Researcher: How does a small protein grip an exposed sheet where aromatic and aliphatic side chains lie among charged ones? It has to cover the greasy parts without stranding the charges away from water. Our target is acylphosphatase from Yersinia enterocolitica, and the design is a 75-residue minibinder.

Target: MAKVCIAAYVYGVVQGVGFRYSTQRQALALGVTGYARNCDDGSVEVVAYGEQQAVEQLMEWIKQGGPRGARVDRLLTEPYPATPFETFKIRY

Starting binder: SEVARYRLKFLDVLEELEKNGVELESFKRSPEFFEAYLKSKKTGKIEVIRVPNTEGAYKLIYEKARELLKKVRAQ

Predicted complex (target, then binder):
């Protein structure tokens, strides 16, 4: 069972709209651990660890716009050092 | 930050590459290197941009991706 870990940088209307909370709920439902954090440039950093298919499903949900009220304009993903997080947290 | 600035610059170049039939297939990262695998949709050929895995990686990836874009546009 191969686990993957990625960092996603999400641009658009993604801060102040419940995006991190909704991402956490989606991640927990998919068995994905990691965190979501607001960045100073207005983006949200999502670090995701889990089964490849589950992580891909989380990224697809984000790409489709995330929760109602958010707008995802651009998404960039990159590999993250393999870090087995215990849960999915919101970071400040 | 400078990393975030060049990440956005790389995204800009990537959008132009996509208009010219070249897409980012994957990134790979090791302790030593950060690598972008860019695939031509027309030929299936993969170009690899490999840079040191440092704070300046996105600046170098952006610069090399710009060079690739110039070559693709000249075809």

Modeller: Every structure and binding effect discussed here is predicted, not measured. The binder's first helix lies across the target's Y9, Y11, R74 and L76, while its first two strands meet E78 and P79. Mutations are always in the binder, and their contact partners are the target's.

Researcher: Helix residue D12 forms a salt bridge with R74, and strand residue F27 rests against E78 and P79. Would D12->E + F27->Y mature affinity?

Modeller: No, it erodes predicted affinity. No reliable pose emerges to explain why, and the starting design remains our reference, the best so far.

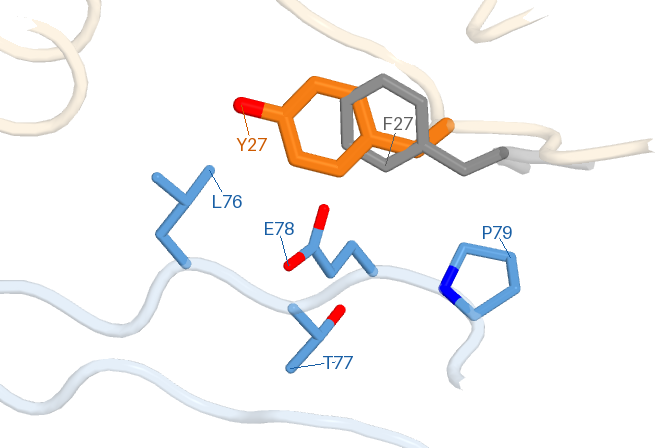
F27->Y near target L76, T77, E78 and P79, with the old side chain gray, the new one orange and target residues blue. Throughout, dashed lines are the polar contacts of just the one model drawn; the text follows the consensus of the predictions, so the two can differ.

Researcher: L8 in the helix contacts Y11, while K28 in the first strand grazes P79. Does L8->Y + K28->L enhance binding?

Modeller: No, it reduces modelled binding. The pose is uncertain, and either mutation could be responsible.

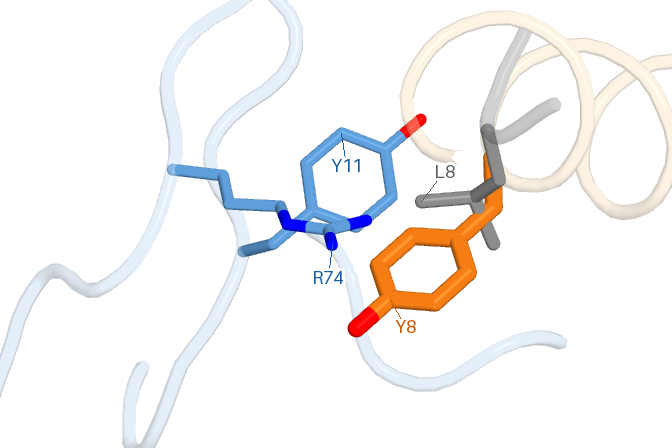
L8->Y beside target Y11 and R74.

Researcher: In the helix, L11 sits against Y11, R74 and L76, and E15 pairs with R74. Is L11->V + E15->R a gain or a loss?

Modeller: A predicted gain, and the new reference. V11 keeps the same partners, while R15 only brushes R74. Binder D12 also loses its salt bridge, but S1 gains a backbone hydrogen bond to D40, A4 meets D41, and L14 meets R74. The smaller valine may let the helix settle differently, though the two mutations cannot be separated.

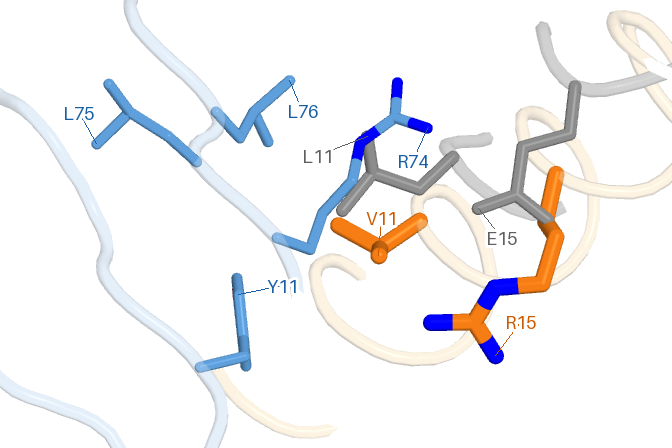
L11->V + E15->R with target Y11, R74, L75 and L76.

Researcher: How does V11->T, at that same contact with Y11, R74 and L76, change affinity?

Modeller: The prediction is that it falls. T11 keeps Y11 and L76 but loses R74, the new contacts of binder S1, A4 and L14 disappear, and R15 approaches the like-charged R74. Threonine is about valine's size, so its hydroxyl probably suits this greasy patch poorly.

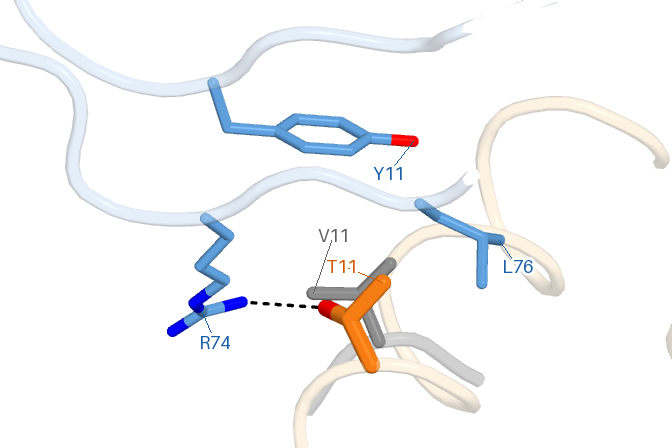
V11->T among target Y11, R74 and L76.

Researcher: F27 now lies against L76, E78 and P79. Is F27->M an upgrade over the reference?

Modeller: Yes, a computed upgrade, and it carries forward. M27 packs against just E78, so the contacts alone don't explain it. A flexible chain may fit more easily than a ring.

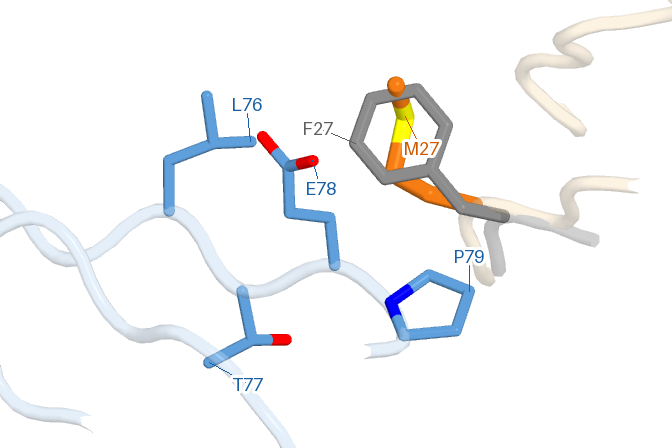
F27->M beside target L76, T77, E78 and P79.

Researcher: Helix residue R7 lies on Y9 and L76 and hydrogen-bonds to Y11, while E18 pairs with R74. Is R7->W + E18->Q worth pursuing?

Modeller: No, it is predicted to bind far worse, with no dependable pose. A bulky ring and the loss of a charge pair could both contribute.

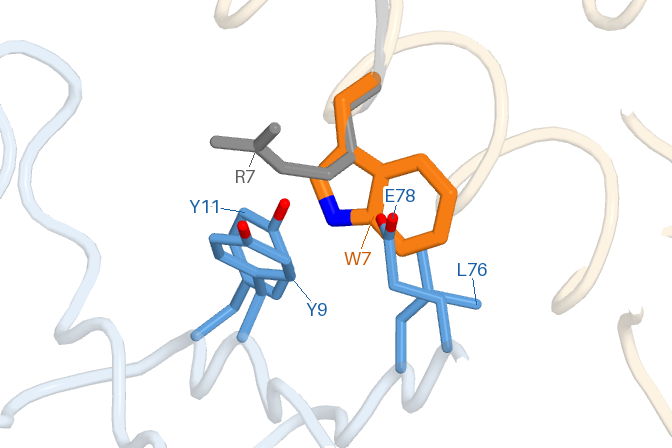
R7->W laid onto the reference pose, with target Y9, Y11, L76 and E78.

Researcher: K28 hardly reaches P79. Would K28->F count as affinity maturation?

Modeller: No, predicted affinity erodes sharply. F28 still only grazes P79, and binder M27 loses its contact with E78. The strand may be disturbed, though the contacts hardly explain so large a drop.

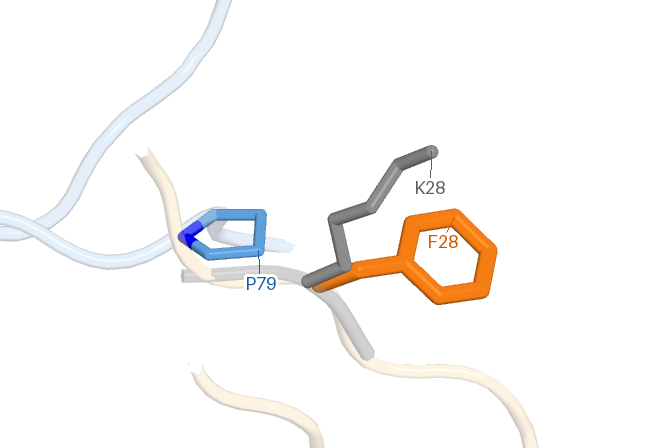
K28->F near target P79.

Researcher: Helix residue A4 now just brushes D41, and V11 nestles among Y11, R74 and L76. Does A4->M + V11->F enhance binding?

Modeller: No, it greatly reduces computed binding. There is no trustworthy pose, but both side chains grow, so crowding is plausible.

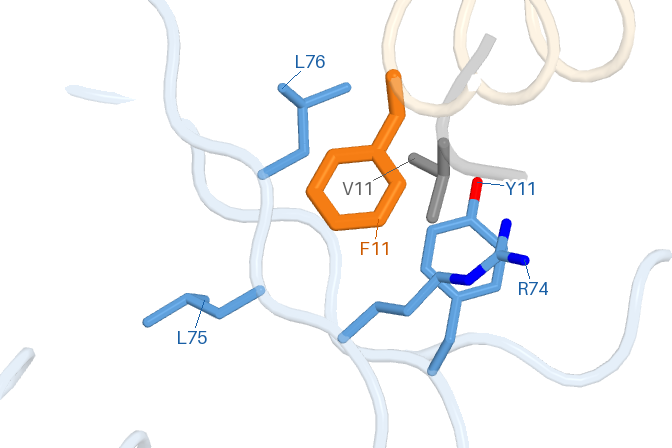
V11->F with target Y11, R74, L75 and L76.

Researcher: F34, in the second strand, leans on E78. Would F34->L be a gain or a loss?

Modeller: A predicted loss. L34 scarcely touches E78, suggesting that leucine lacks the reach.

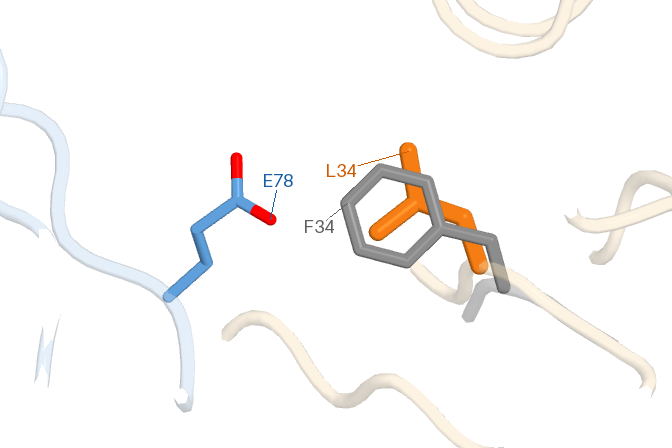
F34->L beside target E78.

Researcher: R15 skims R74, and strand residue F33 has no lasting target contact. How does R15->D + F33->V change affinity?

Modeller: It is expected to lower it, even though D15 forms a salt bridge with R74. An exposed charge pair may barely repay the water it displaces, or losing F33 may unsettle the binder's fold.

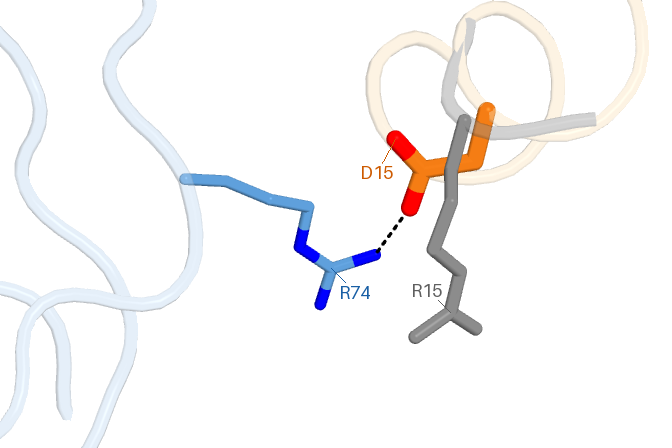
R15->D beside target R74.

Researcher: R7 contacts Y9, Y11 and L76, while L14, further along the helix, grazes L76. Is R7->E + L14->V an upgrade?

Modeller: No, a steep predicted downgrade, without a credible pose. Glutamate reverses the charge and shortens the chain that covers Y9 and L76, which may matter, although L14->V could share the blame.

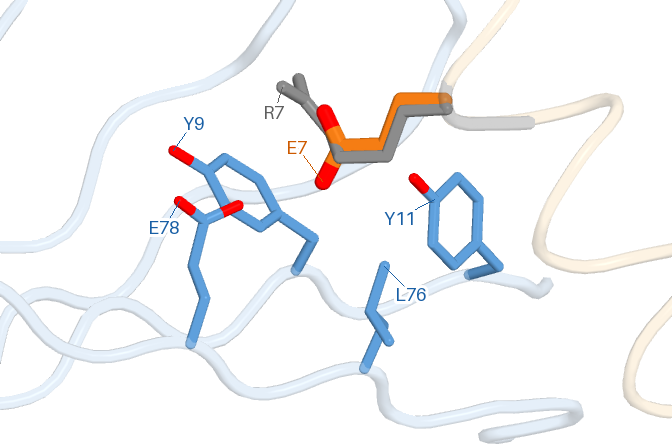
R7->E overlaid on the reference pose, with target Y9, Y11, L76 and E78.

Researcher: With R7 on that same patch and strand residue R29 salt-bridged to E78, is R7->N + R29->E worth pursuing?

Modeller: No, modelled binding is far worse and the placement is unresolved. Asparagine may be too short, and E29 would put an acid near the target's E78.

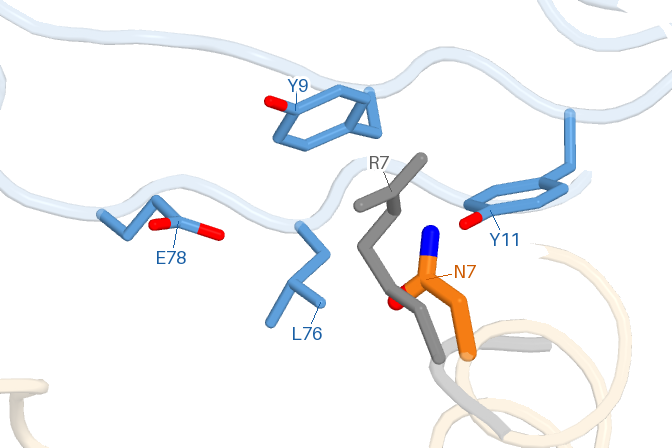
R7->N overlaid on the reference pose, with target Y9, Y11, L76 and E78.

Researcher: F34 rests on E78, and K39, in the same strand, makes no consistent target contact. Would F34->R + K39->V mature affinity?

Modeller: Yes, predicted affinity improves, and this becomes the reference. R34 forms a salt bridge with E78 as binder R29 gives up its own, while V39 finds no steady partner. A long, positive side chain plausibly suits that acid, but K39->V may help indirectly.

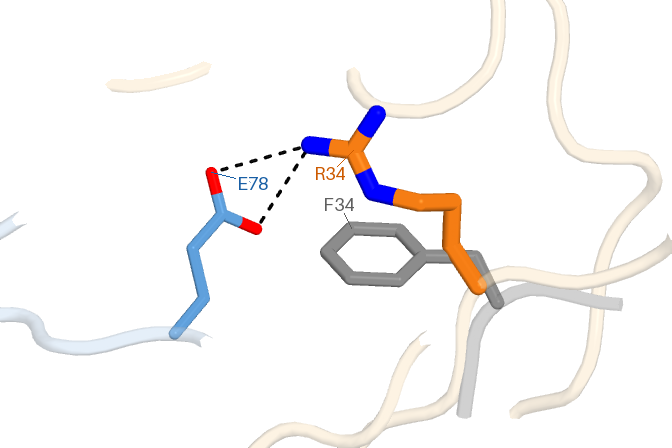
F34->R beside target E78.

Researcher: In the first strand, L24 lightly touches R74 and L76, and R29 now lies against P79 and P81. Does L24->E + R29->E enhance binding?

Modeller: No, expected binding drops a long way, and no pose is convincing. Acids may be unwelcome beside the target's nonpolar L76 and negative E78.

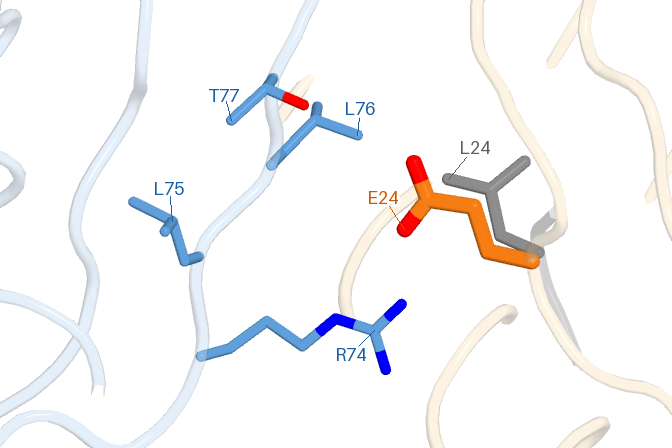
L24->E laid onto the reference pose, with target R74, L75, L76 and T77.

Researcher: R15 brushes Y11, D73 and R74, and loop residue N53 has no stable target contact. Is R15->L + N53->D a gain or a loss?

Modeller: A computed gain, so both are kept. L15 only skims R74, D53 has no steady partner, and binder R29 gains a hydrogen bond to the backbone of P79. Removing a positive charge near R74 may help, but neither mutation appears alone.

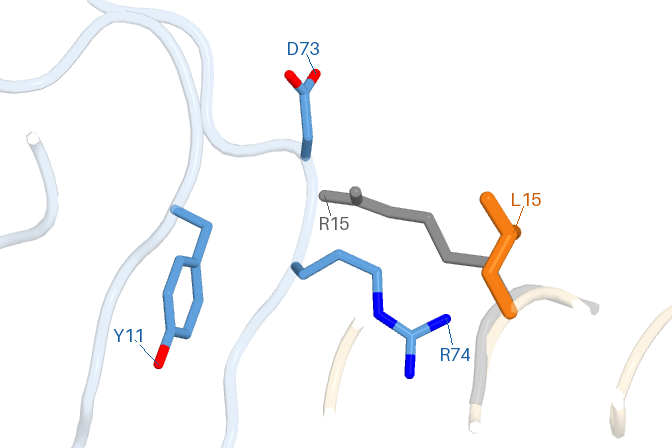
R15->L near target Y11, D73 and R74.

Researcher: R7 covers Y9 and L76, and V11 still meets Y11, R74 and L76. How does R7->L + V11->R change affinity?

Modeller: It is predicted to lower it greatly, leaving the pose in doubt. R11 would bring bulk and like charge toward the target's R74, and L7 may lack arginine's reach.

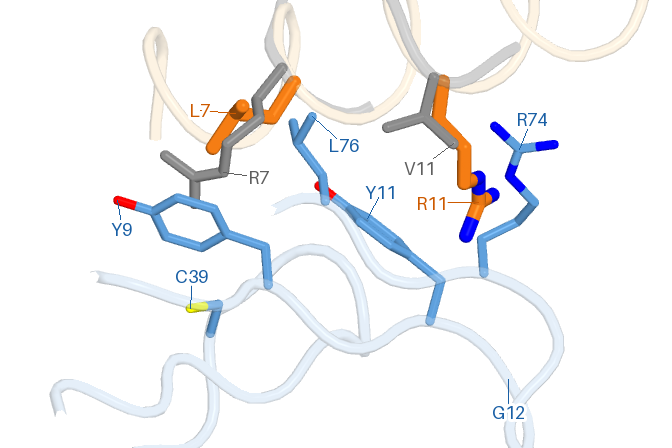
R7->L + V11->R laid onto the reference pose, with target Y9, Y11, G12, C39, R74 and L76.

Researcher: V11 has those same partners, and R34 pairs with E78. Is V11->L + R34->L an upgrade?

Modeller: No, a large predicted downgrade, with no secure pose. L34 cannot form the salt bridge, and restoring L11 may undo the helix's fit.

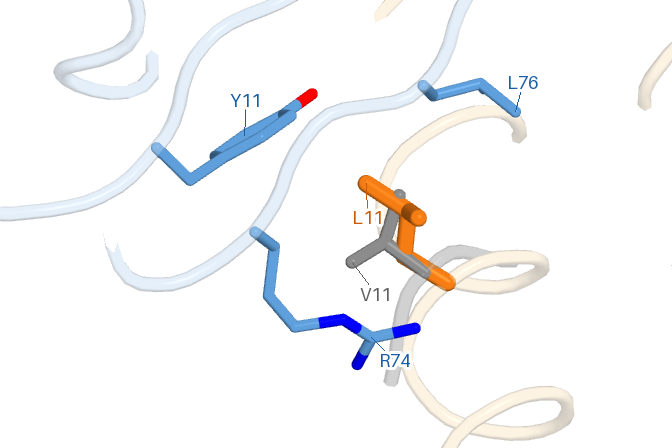
V11->L among target Y11, R74 and L76.

Researcher: Which design comes out best overall?

Modeller: The one carrying L11->V + E15->L + F27->M + F34->R + K39->V + N53->D. It is predicted to bind far better than the start, with a confidently modelled interface.

Final binder: SEVARYRLKFVDVLLELEKNGVELESMKRSPEFREAYLVSKKTGKIEVIRVPDTEGAYKLIYEKARELLKKVRAQ

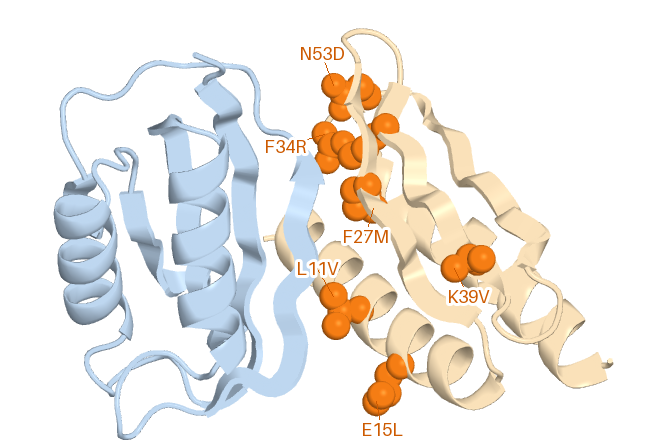
The final complex, with the target pale blue, the binder pale orange and side chains that differ from the start as orange spheres.

Researcher: What does this target want from a binder?

Modeller: The predictions favor a small, nonpolar side chain at binder position 11, against the target's Y11, R74 and L76. Around it, the binder's long R7 covers Y9 and L76, L8 meets Y11, and F10 meets L76. Binder E18 supplies the salt bridge to R74, position 15 can be neutral, and S1 and A4 reach the target's loop at D40 and D41.

Around the target's E78, they favor flexible M27, positive R34 and the hydrogen-bonding ring of Y58, with binder R29 lying along P79 and P81. The clearest things to avoid are polar threonine at 11, phenylalanine at 28 and leucine at 34. Paired mutations also argue, less directly, against bulk at 11, replacing R7, and acids at 24 or 29.